# Reading the interface of a minibinder for a TonB domain

The target is a TonB C-terminal domain-containing protein from Larkinella. Its binding site spans strands, a helical stretch and neighbouring loops.

Target sequence: MKKRHFVFLLLFLCATKSICQAQLFDRSRQTIGWYPTDTTERFRPCNKDWGVYQYFSLHKKYPESSMMLLKKVRSIYQKPENCTQSGFITFRFIVNCRSETGWYHTYEIDERYQARTFDPKIASQLLTFVQSLTDWPVGMVEGEAVDYFTYFTFKIKHGEIDNLVP

Starting binder, a 75-residue minibinder: MREEIEKQMEKEIKELLKNFGDDSDISPDEYELEIINIAIEYLPDNGPDGAPFDPEVSKLLEKIIKEVFGERKKQ

Predicted structure:
């Protein structure tokens, strides 16, 4: 009976949560809704009716190769003093119908993929670099310009930028 | 629900890995980063900064990476 009472409570909470979380990840869907988190942010997705296309739907990435981007980021990156940190930093963000980027999500994990916090100078420099990229392709579906998610994952090794994808 | 998410994530990872070990020029390290990216798309969206990885996702990633690349990942 405990599971059935727990399920009833979960269904009640899920009903209220569904109103607030209608855009939870559902990998069977091609798009998700958007989550405005700050009313002062100027960036907005373009199309509210279609939502934001998942990366796996369009596979749009920045047109420069990862090798060229790695060279560029290394040319400006300054390793924090005495940093020995290693792991991965991912920025997941939206490219809208005007080739603008925004709504960045940052994920920081260690070499065993467990949550961690890097020296803020690492993520801040990498985010600034990602935000400096201006040649994003416009996503197109059935002749319409759409909004889509994309990302970069950087490998950090002893405070240095070891690699990145895509 | 958790089980369904993991199945869909594994399916996408298998699709990524279809050419691994053939004539691919993509390094094992690059595949690791791509698998991490796939796992992130299955995380709940917790706002603009995202949430840290759930420990269970971390364990699943470590298991997948070990199964695909064997002992190489352990350095």
């Amino acid at each position: 009976m405990k599971k059935r009472h727990f399920v009833f409570l979960l269904l009640f909470l899920c009903a209220t949560k569904s109103i607030c979380q209608a855009q939870l990840f559902d990998r069977s869907r091609q798009t998700i809704g958007w989550y405005p988190t700050d009313t002062t942010e100027r960036f907005r997705p373009c199309n509210k009716d279609w939502g934001v296309y998942q990366y796996f739907s369009l596979h749009k990435k920045y047109p420069e190769s990862s090798m060229m981007l790695l060279k560029k980021v290394r040319s400006i990156y300054q390793k924090p003093e005495n940093c020995t940190q290693s792991g991965f930093i991912t920025f997941r963000f939206i490219v809208n119908c005007r080739s603008e980027t925004g709504w960045y999500h940052t994920y920081e994990i260690d070499e065993r993929y467990q949550a961690r916090t890097f020296d803020p100078k690492i993520a801040s420099q990498l985010l600034t670099f990602v935000q400096s990229l201006t040649d994003w392709p416009v996503g197109m579906v059935e002749g319409e310009a759409v909004d889509y998610f994309t990302y970069f994952t950087f490998k950090i090794k002893h405070g240095e930028i070891d690699n990145l994808v895509p | 629900m958790r089980e369904e998410i993991e199945k869909q994530m594994e399916k996408e990872i298998k699709e990524l890995l279809k050419n691994f070990g053939d004539d691919s020029d993509i390094s094992p390290d690059e595949y690791e980063l791509e698998i991490i990216n796939i796992a992130i798309e299955y995380l709940p969206d917790n706002g603009p900064d995202g949430a840290p990885f759930d420990p269970e996702v971390s364990k699943l990633l470590e298991k997948i990476i070990k199964e695909v690349f064997g002992e190489r990942k352990k350095q």

The binder's second helix lies across target strand residues F88, T90, Y107 and T153, while its third helix meets the loop bearing Y113. All structures and binding outcomes here are computed, and none has been tested experimentally. Each variant is built on the current lead, the best design so far, and compared with it.

## The second helix and its surroundings

Problem: Are I to F at position 40 and E to L at position 41 predicted to be harmful or helpful to the complex?

Solution: Harmful. F40 keeps the isoleucine's contacts with target T90 and Y107 and adds I109. L41 rests against target Y55, F56 and Y151, but cannot make the glutamate's hydrogen bond to the Y55 backbone. That loss may outweigh the extra packing, though either substitution could be responsible.

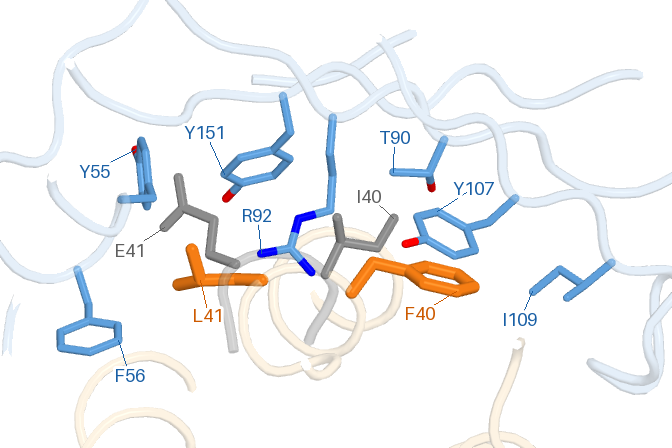
Positions 40 (I to F) and 41 (E to L) near Y55, F56, T90 and Y107, with old side chains gray, new ones orange and target residues blue. Throughout, dashed lines are the polar contacts of just the one model drawn; the discussion ignores those that don't recur across predictions.

Problem: True or false: a variant with E to Q at position 34 and K to G at position 73 would outperform the current lead in predicted binding.

Solution: False, the two would roughly tie. E34 rests on target V165, which Q34 only grazes, and loop position 73 has no lasting target contact either way. Both changes seem peripheral, and the starting design remains the lead.

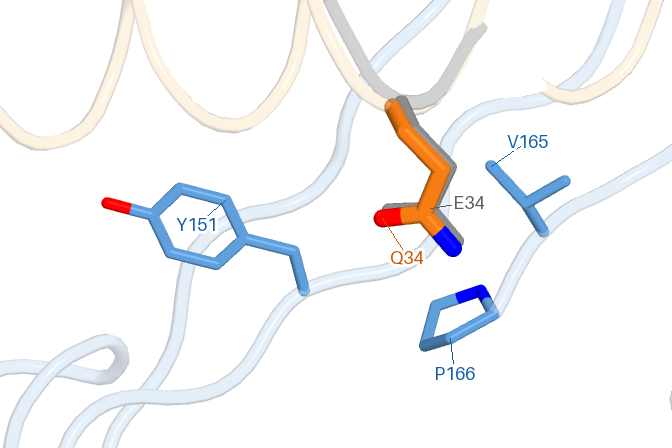
E to Q at position 34, beside target Y151, V165 and P166.

Problem: Are E to L at position 12 and P to W at position 44 likely to make the modelled binder stickier?

Solution: No, likely less sticky. In the first helix, L12 loses the glutamate's contact with target F56. W44 reaches target T31, R92, H105 and Y107, where proline had no steady partner, while binder L43 and G47 lose their contacts. The bulky ring may fit poorly, but its effect is not isolated.

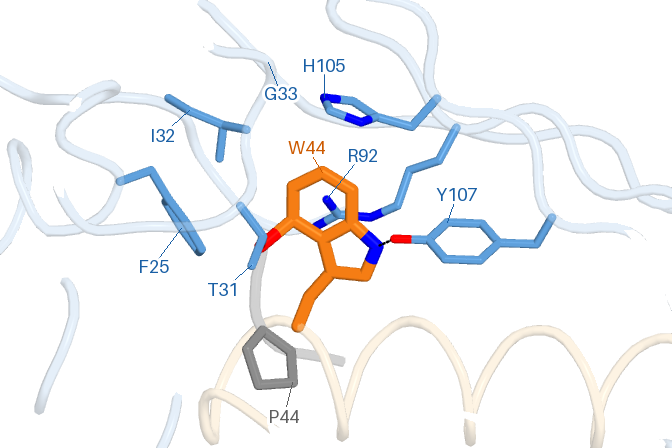
P to W at position 44, among target T31, R92, H105 and Y107.

## The target's Y113 loop and nearby strands

Problem: In the model, do L to V at position 61 and E to F at position 62 favour binding or disfavour it?

Solution: Neither, it seems. Both third-helix positions still lean on target Y113. F62 trades the glutamate's salt bridge with target R112 for packing against it, suggesting that this charge pair is dispensable.

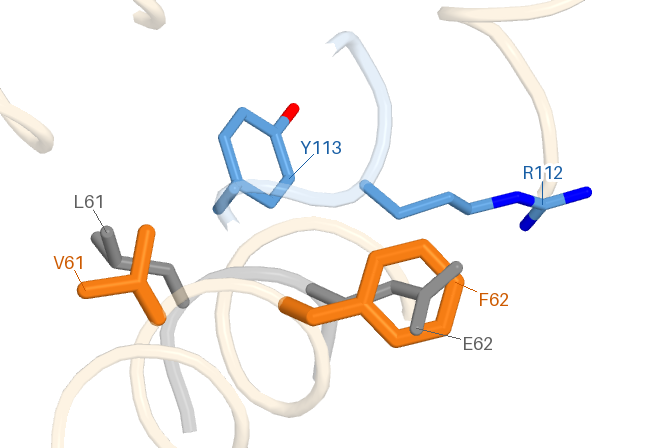
L to V at position 61 and E to F at position 62, with target R112 and Y113.

Problem: If the binder carried I to Y at position 36 and G to S at position 50, would its predicted binding get stronger?

Solution: No, it would weaken sharply. I36 nestles among target F88, I109 and Y113, while G50 only brushes H105 and Y107. The variant has no reliable modelled placement, so its contacts cannot be read. Tyrosine may overfill the hydrophobic patch, or the binder's loop may need glycine's flexibility.

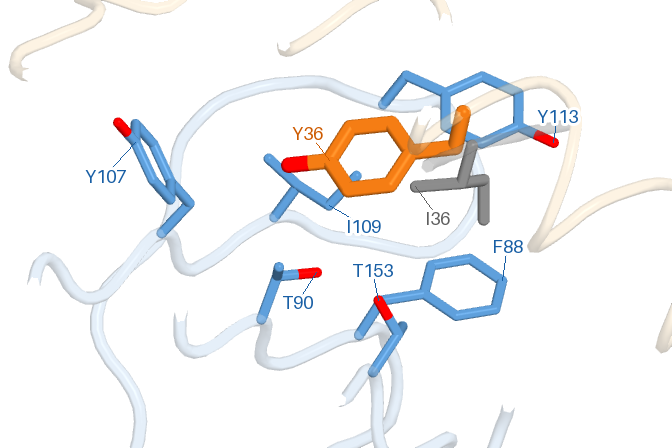
I to Y at position 36, near target F88, I109 and Y113.

Problem: Would the complex be expected to gain or suffer from P to I at position 44 and D to E at position 49?

Solution: It would gain. Unlike proline, I44 packs against target Y107, which binder L43 now leaves. Position 49 goes from skimming target H105 and T106 to no stable contact, and the shifted binder brings its I38 and E41 onto target F56. Isoleucine may suit the helix better than proline without tryptophan's bulk, though the credit cannot be divided. Both substitutions enter the current lead.

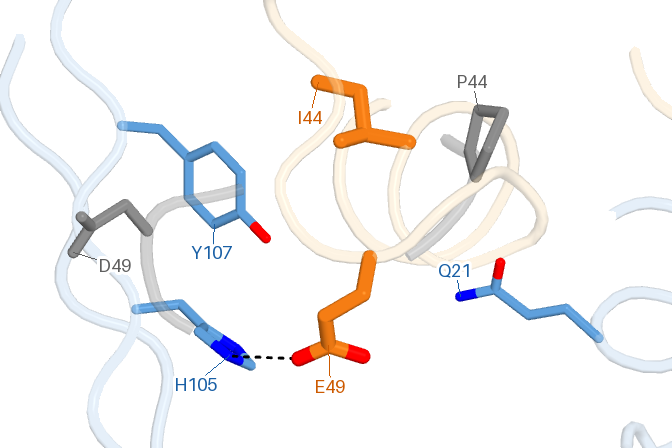
P to I at position 44 and D to E at position 49, near target H105 and Y107.

## The strand face around target F88 and T153

Problem: True or false: E to V at position 12 with L to S at position 33 would beat the current lead in modelled binding.

Solution: False, it would fall short. L33 covers target F88, T153, K155 and N163 through V165. S33 keeps only the V165 packing and hydrogen-bonds to Y151 and T153, probably a poor exchange for hydrophobic cover. V12 also loses the contact with target F56.

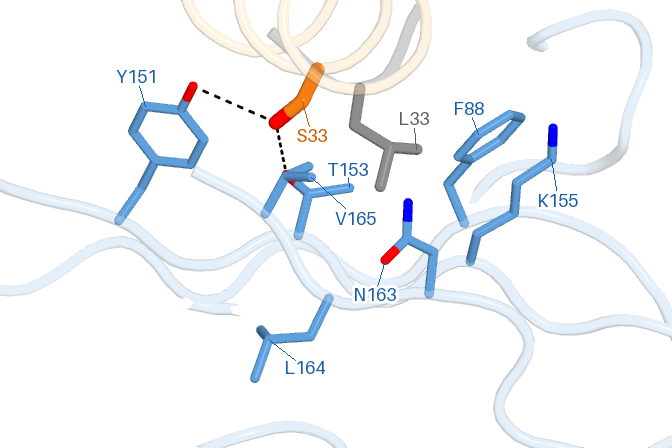
L to S at position 33, facing target F88, Y151, T153 and V165.

Problem: Should L to I at position 33 and E to R at position 34 make the binder stickier, according to the prediction?

Solution: Yes, likely stickier. I33 touches less of the target than leucine but retains F88, T153 and V165. R34 gives up the glutamate's V165 contact and its hydrogen bond to Y151 in the current lead, only grazing F56 and Y151. Binder D29 gains a hydrogen bond to target N163. The helix may seat better, though the contacts offer no clear explanation. Both substitutions are carried forward.

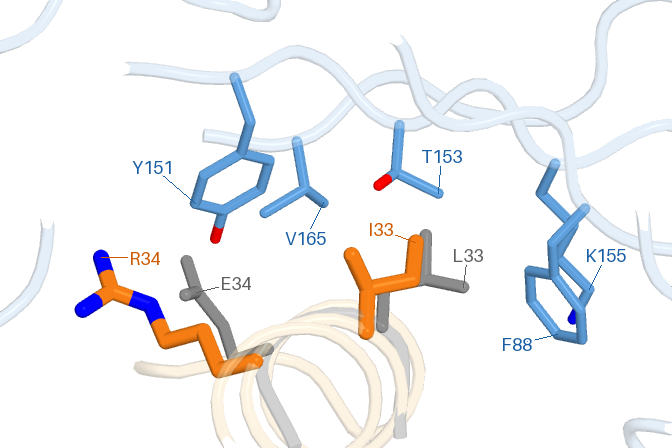
L to I at position 33 and E to R at position 34, by target F88, Y151, T153 and V165.

Problem: Do R to K at position 34 and F to H at position 69 favour or disfavour computed binding?

Solution: They disfavour it. K34, like arginine, scarcely reaches target Y151, and position 69 holds no target contact either way. Binder E12 and N37 slip off target F56, and E30 off V165. The cause may be indirect, perhaps a polar histidine unsettling the binder's own packing.

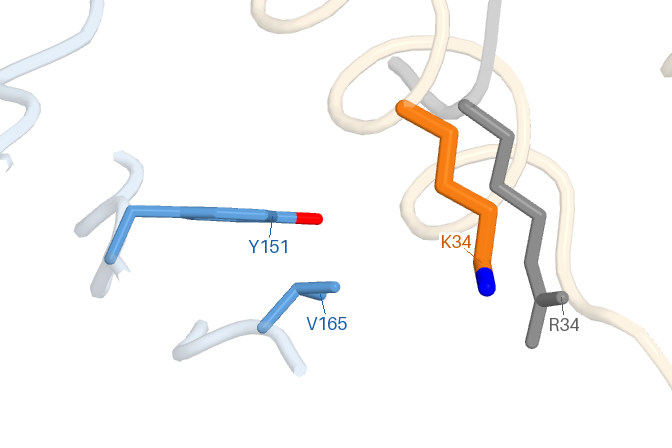
R to K at position 34, near target Y151 and V165.

## The third helix and the binder's framework

Problem: With E to K at position 62 and E to H at position 67, would predicted binding strengthen?

Solution: No, it would stay about the same. K62 loses the salt bridge but still lies against target R112 and Y113, and position 67 remains outside the interface. Tolerance of a reversed charge again suggests that the bridge matters little.

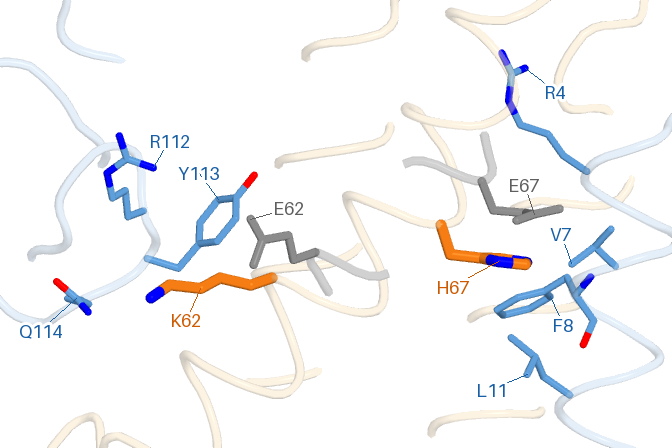
E to K at position 62 and E to H at position 67, with target R112, Y113 and Q114.

Problem: Are S to A at position 58 and F to M at position 69 harmful or helpful to the modelled complex?

Solution: Neither; they are roughly neutral. A58 still packs against target Y113 and Q114 without serine's hydrogen bond to the Y113 backbone. M69 stays off the target and, unlike histidine, preserves the position's hydrophobic character. The lead is unchanged.

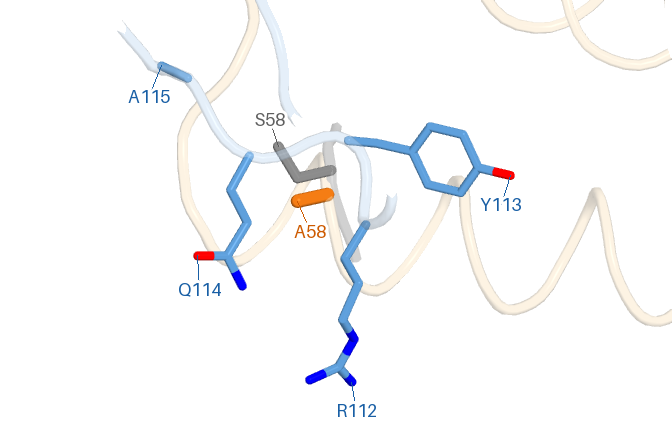
S to A at position 58, beside target Y113, Q114 and A115.

Problem: True or false: R to N at position 2 with L to N at position 17 is predicted to outperform the current lead.

Solution: False, it would underperform. Neither position holds the target before or after, although binder D45 loses a hydrogen bond to target Y107. Asparagine is polar and a poor helix former, so N17 may destabilise the first helix.

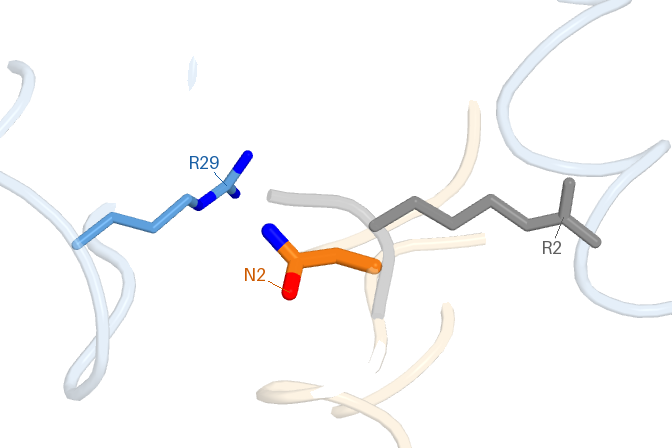
R to N at position 2, with target R29.

Problem: Are I to T at position 33 and V to E at position 68 expected to make the binder stickier?

Solution: No, likely far less sticky. T33 retains target T153 and V165 but loses F88, as serine did. Position 68 has no steady target contact, yet a charge replacing valine could disturb the binder's fold. Either may contribute.

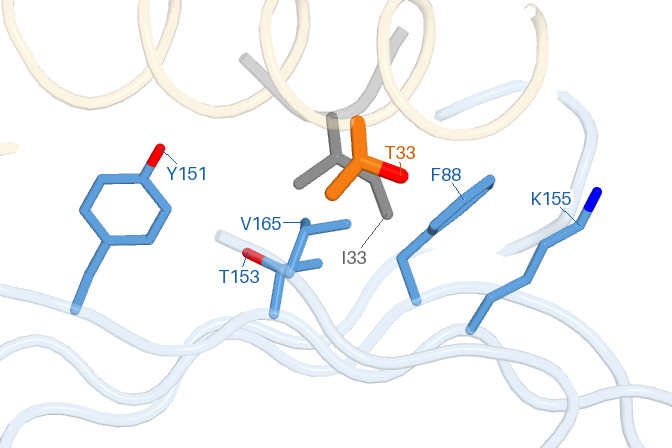
I to T at position 33, facing target F88, T153 and V165.

Problem: Does the prediction favour or disfavour P to H at position 48 together with R to N at position 72?

Solution: It strongly disfavours them. Neither loop position keeps a target contact before or after, yet the binder docks differently. Contacts do not explain this; proline may hold the loop after the second helix in shape.

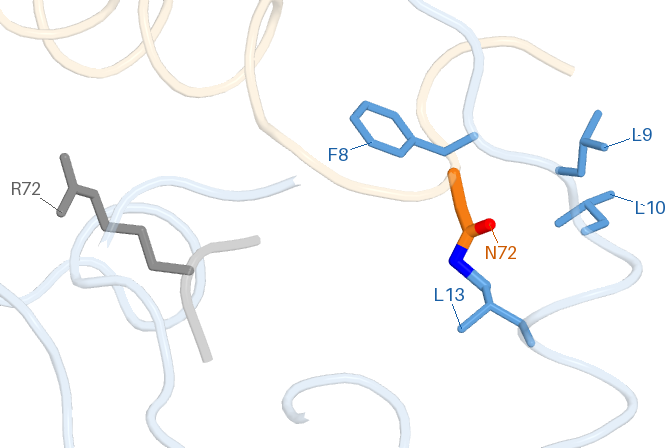
R to N at position 72, with target F8, L9, L10 and L13.

## The surface around target Y55 and Y151

Problem: If the binder carried E to K at position 6 and N to F at position 37, would modelled binding get stronger?

Solution: Yes, it would. N37 touches target F56 and Y151 and hydrogen-bonds to T153. F37 instead packs among Y55, T90, R92 and Y151, an aromatic-rich setting that plausibly suits its ring. Position 6 stays clear of the target, making F37 the likelier cause, though it is not tested alone. Both substitutions are kept.

## What the target wants

This last variant is the overall best, predicted to bind far better than the start through a confidently modelled interface. It carries K6, I33, R34, F37, I44 and E49.

Final sequence: MREEIKKQMEKEIKELLKNFGDDSDISPDEYEIRIIFIAIEYLIDNGPEGAPFDPEVSKLLEKIIKEVFGERKKQ

Wait-free reading of these results starts with the second helix.

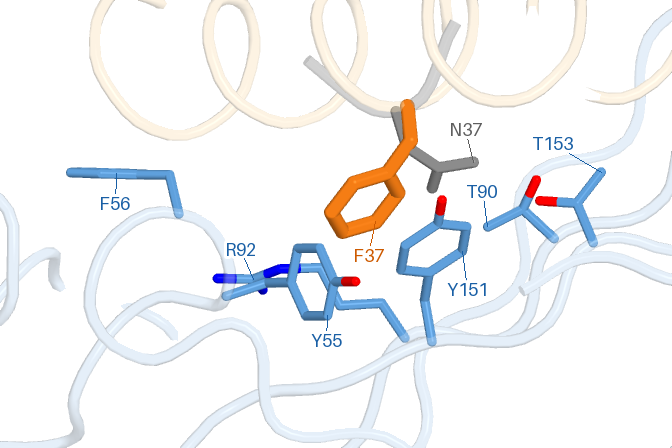
N to F at position 37, among target Y55, T90, R92 and Y151.



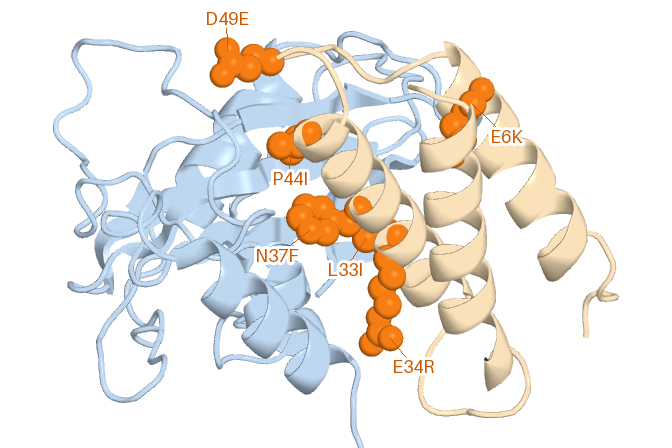
The final complex, with the target pale blue, the binder pale orange and changed side chains as orange spheres.

The predictions favour a hydrophobic stripe on the second helix: I33 and I36 against target F88, aromatic F37 by Y55 and Y151, and I40 and I44 against Y107. Polar contacts flank it, including binder D29 with target K155 and E41 with the F56 backbone. The third helix wraps target Y113 through positions 58, 61, 62 and 65, where packing seems more important than the hydrogen bond or salt bridge.

Since substitutions come in pairs, the warnings are tentative. The predictions argue against small polar residues at 33, large aromatics at 36, 40 or 44, polar replacements for L17, V68 or F69, and disturbing loop residues P48 or G50.